Target, a type II toxin-antitoxin system HicA family toxin: MRIPRDLTGIQLIKLLKPFGYEVVRQTGSHVRIETTQNGQHHETIPRHDPIKIGTLNNILKNVADHFDLTKEELAQKLFK

Starting nanobody, numbered sequentially along its chain: DVQLVESGGGLVQPGGSLRLSCAASGFTSSLRRMGWFRQAPGKEREFIGAILLAVGITFYAVSVKGRFTISRDNSKNTLYLQMNSLRPEDTAVYYCAARTRRSKDADDYDYWGQGTLVTVSS

Computed backbone of the complex, before any changes:
């Protein structure tokens, strides 16, 4: 499954809601999201600009690691 | 210690449906992931799908996606597998499995049921 190339932070936050991520702080152009599901975990992401593909890959890897998933399993769930 | 008991297996015609149940008992509060596997005669065990218990998110093997649905009843600690549009190649012993530890390995489950036989035949 291909990872979108023009995904914004707002869009990613929406997709991560089922995993329990909520915005807890915004500093400038970035937001901090946190979940308590399956333990505590946080990420900081750009809010409006498309997320660079390398940064998106790292965020997805970190989220997948937290939930005991492969990045591919997570991407399949998030991006159909 | 967690005990898993599958039920609901049987004989069904092609195109039919069947619902399997997996009753979990013991220290179920430590469970992180539950899943379904199957093993046809002469084949290796195949992953079917799983649920992440913390968030209720499900995912499935490509071979069953769109036909099988995993759900649970939290008040009864029961995992379900709804199997629709069954085919002869779905014939197998179906196993429920549970995981209490972190792992990305699809086969790394701590607890296994004894299995329930599903036969799809005219």

All structures and changes in binding described here were predicted by computation, not observed in experiments.

## Mutant 1

Ala54→Ser and Ala106→Val left the nanobody's computed binding about the same. In CDR2, serine lay against target Asn38 as alanine had, its hydroxyl adding no hydrogen bond. In CDR3, Ala106 had made no steady contact, and the larger valine only grazed target Glu73. The starting design remained the current lead.

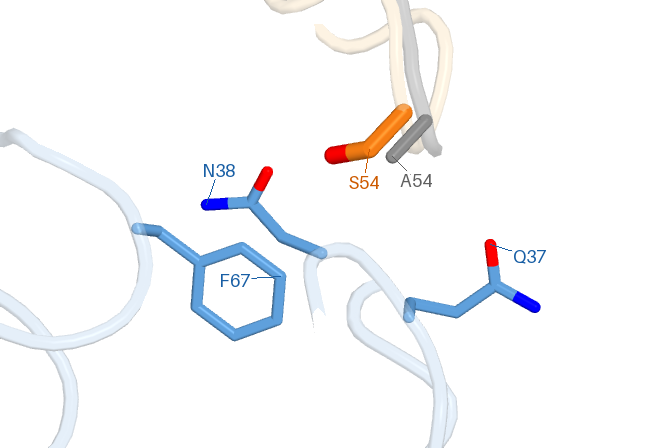
Ala54→Ser beside target Gln37, Asn38 and Phe67, with the old side chain gray, the new one orange and target residues blue. These views use one predicted model apiece and draw its polar contacts as dashes; the description keeps to bonds found in a majority of the models.

## Mutant 2

Pairing Ala54→Ser with Asp107→Gly made no appreciable difference to the ranking, and neither was kept. Ser54 again rested on target Asn38, while CDR3 position 107 had no lasting contact with the target as either aspartate or glycine.

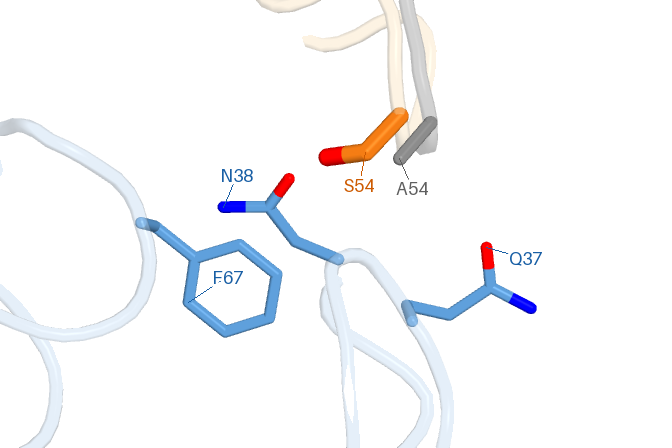
Ala54→Ser with target Gln37, Asn38 and Phe67.

## Mutant 3

With Ala106→Val and Asp107→Asn, the binder ranked about level with the current lead, which stayed in place. Val106 brushed target Glu73, and Asn107, like the aspartate, found no steady partner. Binder Arg102 gained a hydrogen bond to the backbone of target Asn38, without evident benefit.

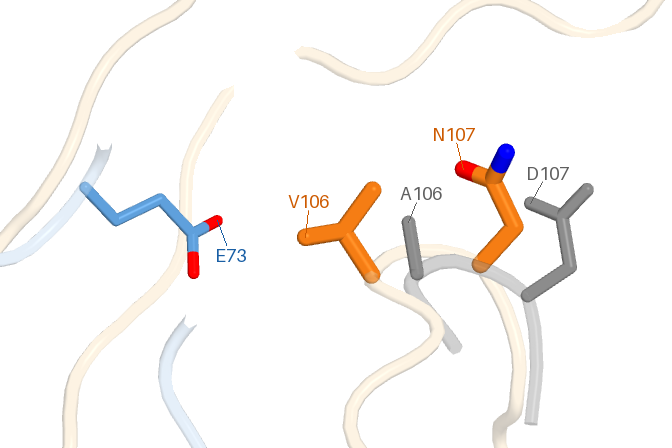
Ala106→Val and Asp107→Asn with target Glu73.

## Mutant 4

Computed binding was essentially unchanged by Leu31→Ile, Ala54→Ser and Ala106→Val, so these were set aside. CDR1 position 31 engaged the target with neither side chain, and Ser54 preserved the contact with target Asn38. Val106 settled against target Glu73, though a carboxylate offers little to a hydrophobic group.

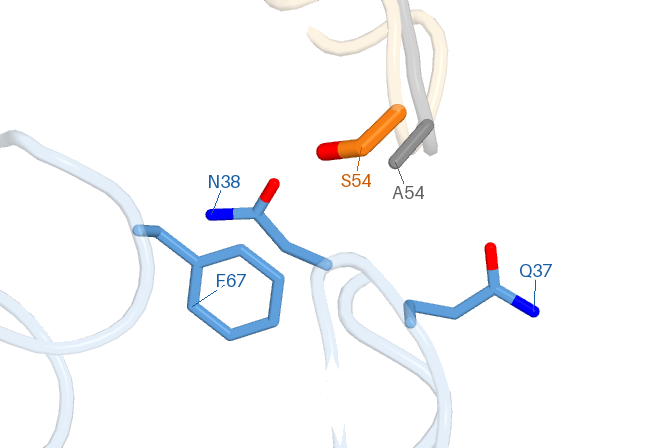
Ala54→Ser near target Gln37, Asn38 and Phe67.

## Mutant 5

Arg33→Gln, Thr58→Glu and Arg102→Asn were predicted to destabilize the complex greatly, and the mutant could not be placed reliably. In the current lead, Arg33 and Arg102 formed salt bridges with target Glu73 and Asp68 and hydrogen bonds to the target backbone at Asp68 and His66, respectively. The binder's Thr58 backbone bonded to target Lys77. Removing two positive charges and adding a negative one probably suited this acidic surface poorly.

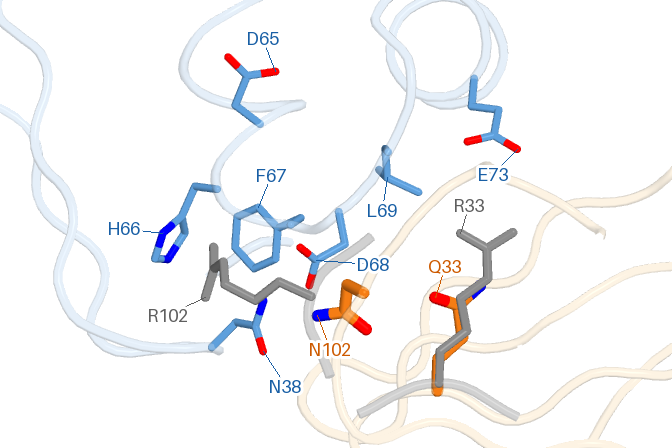
Arg102→Asn and Arg33→Gln laid onto the earlier design's pose, with target His66, Asp68 and Glu73.

## Mutant 6

The mutant carrying Leu53→Val, Ala54→Ser and Phe59→Leu ranked better and became the current lead. Position 53 still had no steady contact, and Ser54 stayed against target Asn38. The visible change was at 59, where phenylalanine had covered target Leu69 and Glu73 and the smaller leucine met target Lys77. Leucine may have fitted better beside the target helix, but the three replacements were not separated.

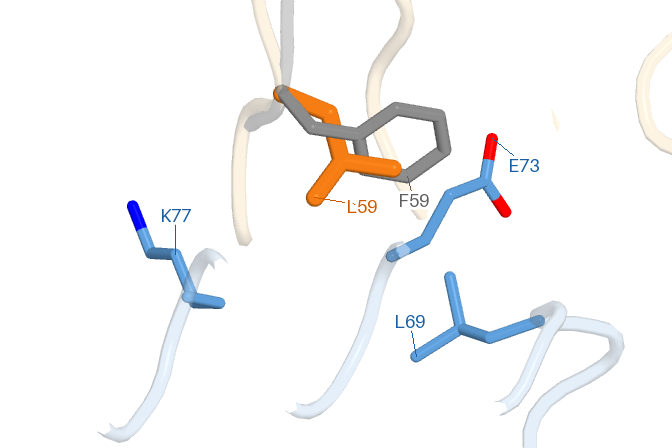
Phe59→Leu with target Leu69, Glu73 and Lys77.

## Mutant 7

Ser54→Arg, Arg102→Tyr and Ser103→Ile sent computed binding sharply down. Arg54 only skimmed target Asn38, where serine had sat snugly. Tyr102 leaned on target Asp68 but lacked arginine's hydrogen bonds to the target backbone at Asp65 and His66, while position 103 went from a glancing contact with Asp68 to a backbone hydrogen bond. Binder Val55 and Ile57 lost target Phe19 and Pro18, respectively, and new packing against target Asn38 and Leu69 apparently did not compensate.

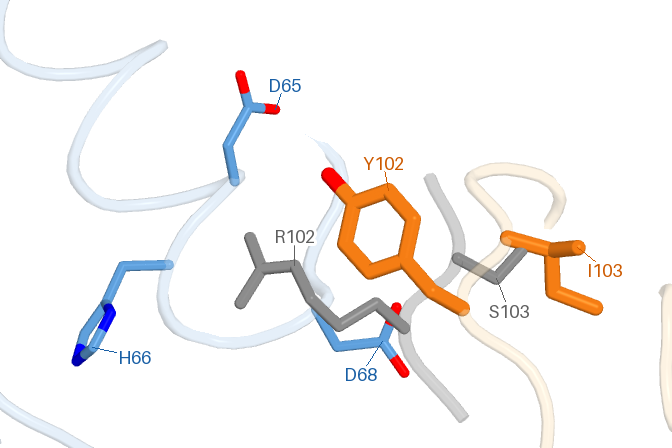
Arg102→Tyr and Ser103→Ile with target Asp65, His66 and Asp68.

## Mutant 8

After Ser54→His, Ile57→Leu and Lys104→Ile, the binder ranked far worse, with no dependable binding geometry. Ser54 had adjoined target Asn38, and Ile57 had nestled among target Pro18, Phe19 and Lys77. Lys104 had formed a salt bridge with target Asp65, albeit near the like charge of target Lys61. Losing that bridge or reshaping the CDR2 surface could each have contributed.

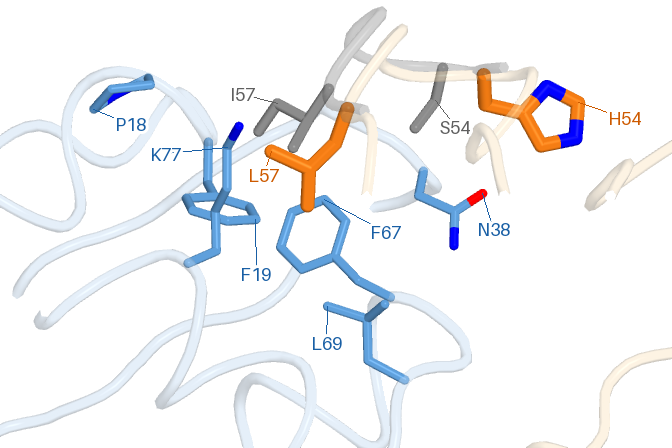
Ile57→Leu and Ser54→His with target Pro18, Phe19, Asn38 and Lys77.

## Mutant 9

Leu52→Tyr with Arg102→Gly produced a large drop in computed binding and left the binder's position uncertain. Leu52 had made a hydrophobic contact with target Leu69, where a bulkier, more polar ring may not have fitted. Glycine had no side chain to replace Arg102's hydrogen bonds to the backbone of target Asp65 and His66.

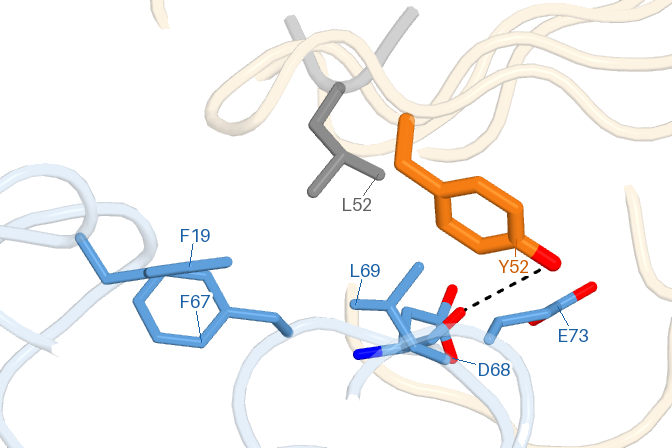
Leu52→Tyr with target Phe19, Phe67 and Leu69.

## Mutant 10

The combination of Arg32→Lys, Arg102→Pro and Ala106→Pro ranked worse than the current lead. Position 32 traded a salt bridge with target Asp68 for a hydrogen bond to target Asn38. Pro102, unable to donate hydrogen bonds, lost those to the target backbone and scarcely reached Asp68. These losses seemingly outweighed firmer packing of Pro106 on target Thr70 and new links to Asp68, a salt bridge from binder Arg99 and a backbone hydrogen bond from binder Ser103.

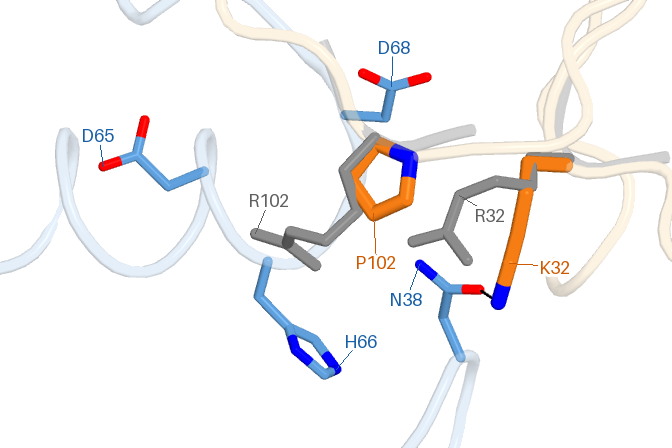
Arg102→Pro and Arg32→Lys with target Asn38, Asp65, His66 and Asp68.

## Mutant 11

Leu31→Ile and the reversion Leu59→Phe were predicted to destabilize the complex. Position 31 again made no steady contact. Phenylalanine kept leucine's contact with target Lys77 and added target Leu69 and Glu73, so the contacts did not explain the decline. Because Leu31→Ile had been tolerated in mutant 4, a preference for leucine at 59 was the likelier reading.

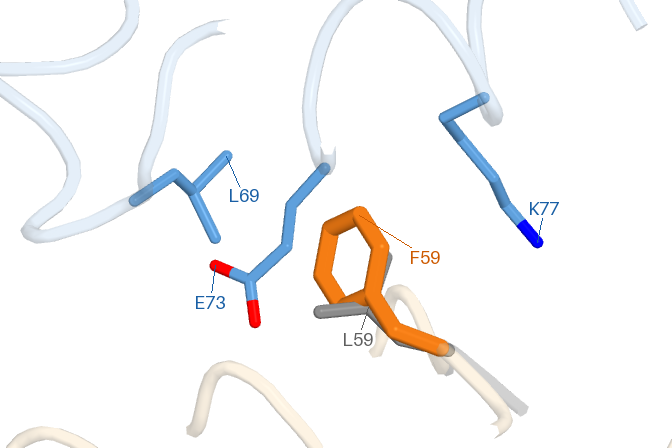
Leu59→Phe with target Leu69, Glu73 and Lys77.

## Mutant 12

When Val55→Tyr and Thr58→Val were introduced, computed binding fell steeply, and no trustworthy model of the complex emerged. Val55 had fitted against target Phe19 and Gln37, where tyrosine may have been too large. Thr58 had bonded to target Lys77 through its backbone, which valine could in principle also do, although an indirect effect remained possible.

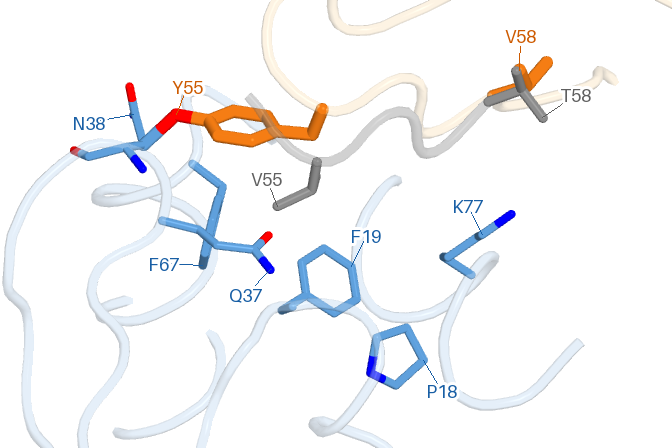
Val55→Tyr and Thr58→Val with target Phe19, Gln37 and Lys77.

## Mutant 13

Arg32→Gly, Ser54→Thr and Arg99→Gly gave a mutant that ranked far worse and had no well-defined orientation on the target. Both arginines had held target Asp68, Arg32 by a salt bridge and Arg99 by a hydrogen bond to its backbone. Glycines removed those side chains and may have loosened the loops. Any effect of threonine's extra methyl group near target Asn38 could not be distinguished.

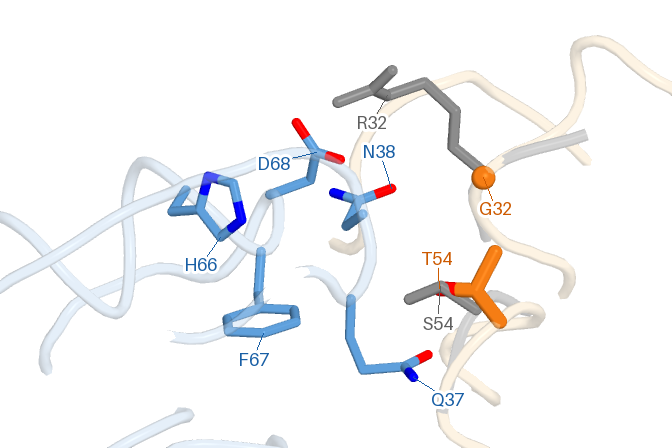
Ser54→Thr and Arg32→Gly laid onto the earlier design's pose, with target Gln37, Asn38 and Asp68.

## Mutant 14

Together, Arg33→Tyr and Leu59→Glu were predicted to be strongly destabilizing, and the bound arrangement was unresolved. Tyrosine could not reproduce Arg33's salt bridge with target Glu73, and the hydrogen bond to the target's Asp68 backbone was also at risk. Glutamate might have paired with target Lys77, which Leu59 had touched, but it probably brought a negative charge close to Glu73 too.

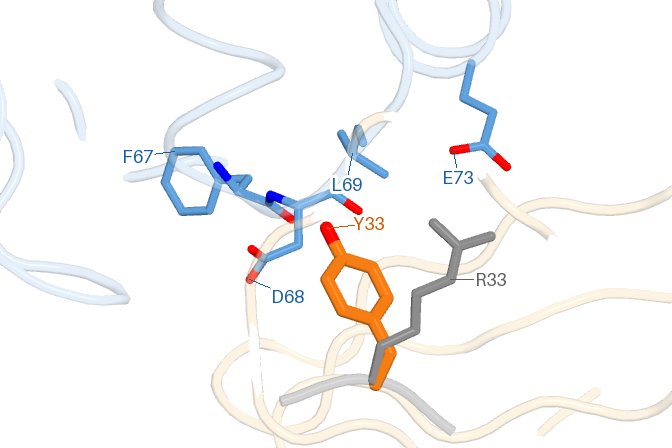
Arg33→Tyr laid onto the earlier design's pose, with target Asp68, Leu69 and Glu73.

## Mutant 15

With Ala106→Val and Asp107→Asn, computed binding went up, and both were carried into the current lead. Alanine had only grazed target Thr70 and Glu73, whereas valine lay along the target loop at Asp68, Leu69 and Thr70. Asn107 made no steady contact, though removing a negative charge may have helped near an acidic surface.

Binder Arg32 and Arg33 gained packing on target Asp68, as did Leu59 on target Leu69, and binder Lys104 no longer sat close to target Lys61. Binder Arg99 and Arg102 lost hydrogen bonds to the target backbone at Asp68 and Asp65, respectively. The same pair had been neutral in mutant 3, so its benefit appeared to depend on the CDR2 replacements from mutant 6.

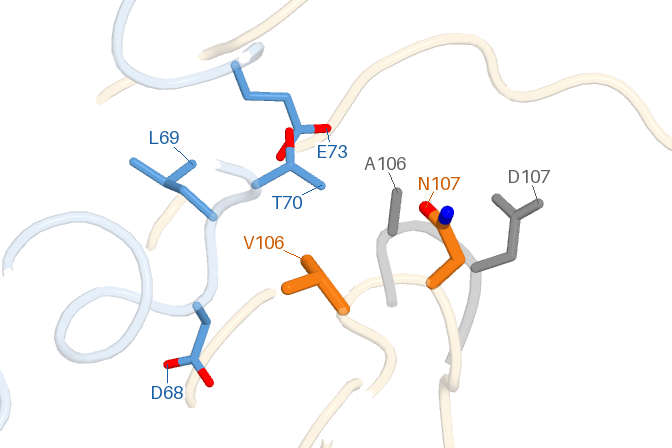
Ala106→Val and Asp107→Asn, with the old binder laid onto the new pose, beside target Asp68, Leu69, Thr70 and Glu73.

## Mutant 16

The mutant with Arg33→Trp, Val55→Trp and Arg102→His ranked far worse and could not be positioned with confidence. Arg33 had engaged target Asp68 and Glu73, and Arg102 had hydrogen-bonded to and lain against target His66. The rings probably lacked the charge and flexible reach for these roles, while tryptophan may have crowded Val55's site on target Phe19 and Gln37.

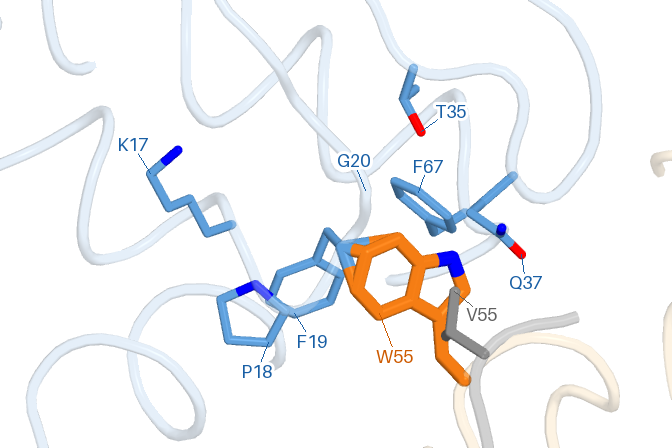
Val55→Trp with target Pro18, Phe19, Gln37 and Phe67.

## Final design and target preferences

Mutant 15 was the best design overall, carrying Leu53→Val, Ala54→Ser, Phe59→Leu, Ala106→Val and Asp107→Asn. It ranked far better than the starting nanobody, and its interface was predicted with moderate confidence.

Final sequence: DVQLVESGGGLVQPGGSLRLSCAASGFTSSLRRMGWFRQAPGKEREFIGAILVSVGITLYAVSVKGRFTISRDNSKNTLYLQMNSLRPEDTAVYYCAARTRRSKDVNDYDYWGQGTLVTVSS

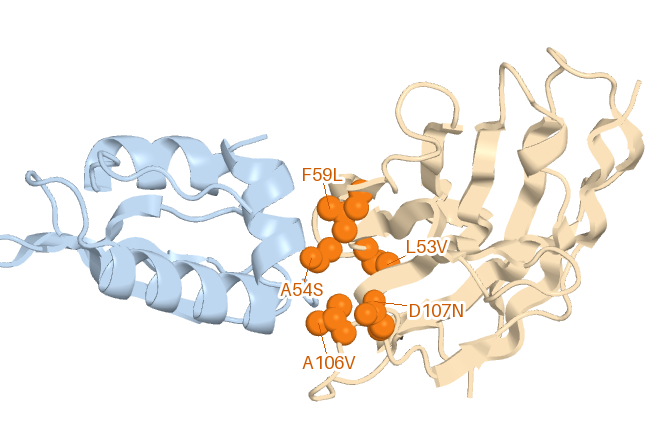
The whole final complex, with the target pale blue, the binder pale orange and side chains that differ from the start as orange spheres.

The predictions favored arginines facing the target's acidic stretch: binder Arg32 and Arg99 at Asp68, Arg33 at Glu73 and the Asp68 backbone, and Arg102 at His66. Beside them, they favored aliphatic side chains of modest size, with Leu52 and Leu59 on target Leu69, Val55 and Ile57 around target Phe19, and Val106 along target residues 68–70. Val106 was beneficial in company with Asn107 and the revised CDR2. A small residue, alanine or serine, suited binder position 54 against target Asn38, and the Thr58 backbone held target Lys77.

The predictions disfavored every combination that removed an interface arginine, put glutamate at binder position 58 or 59, or introduced an aromatic ring at 52, 54, 55 or 59. Since replacements always came in groups, these preferences were inferred from patterns rather than established residue by residue.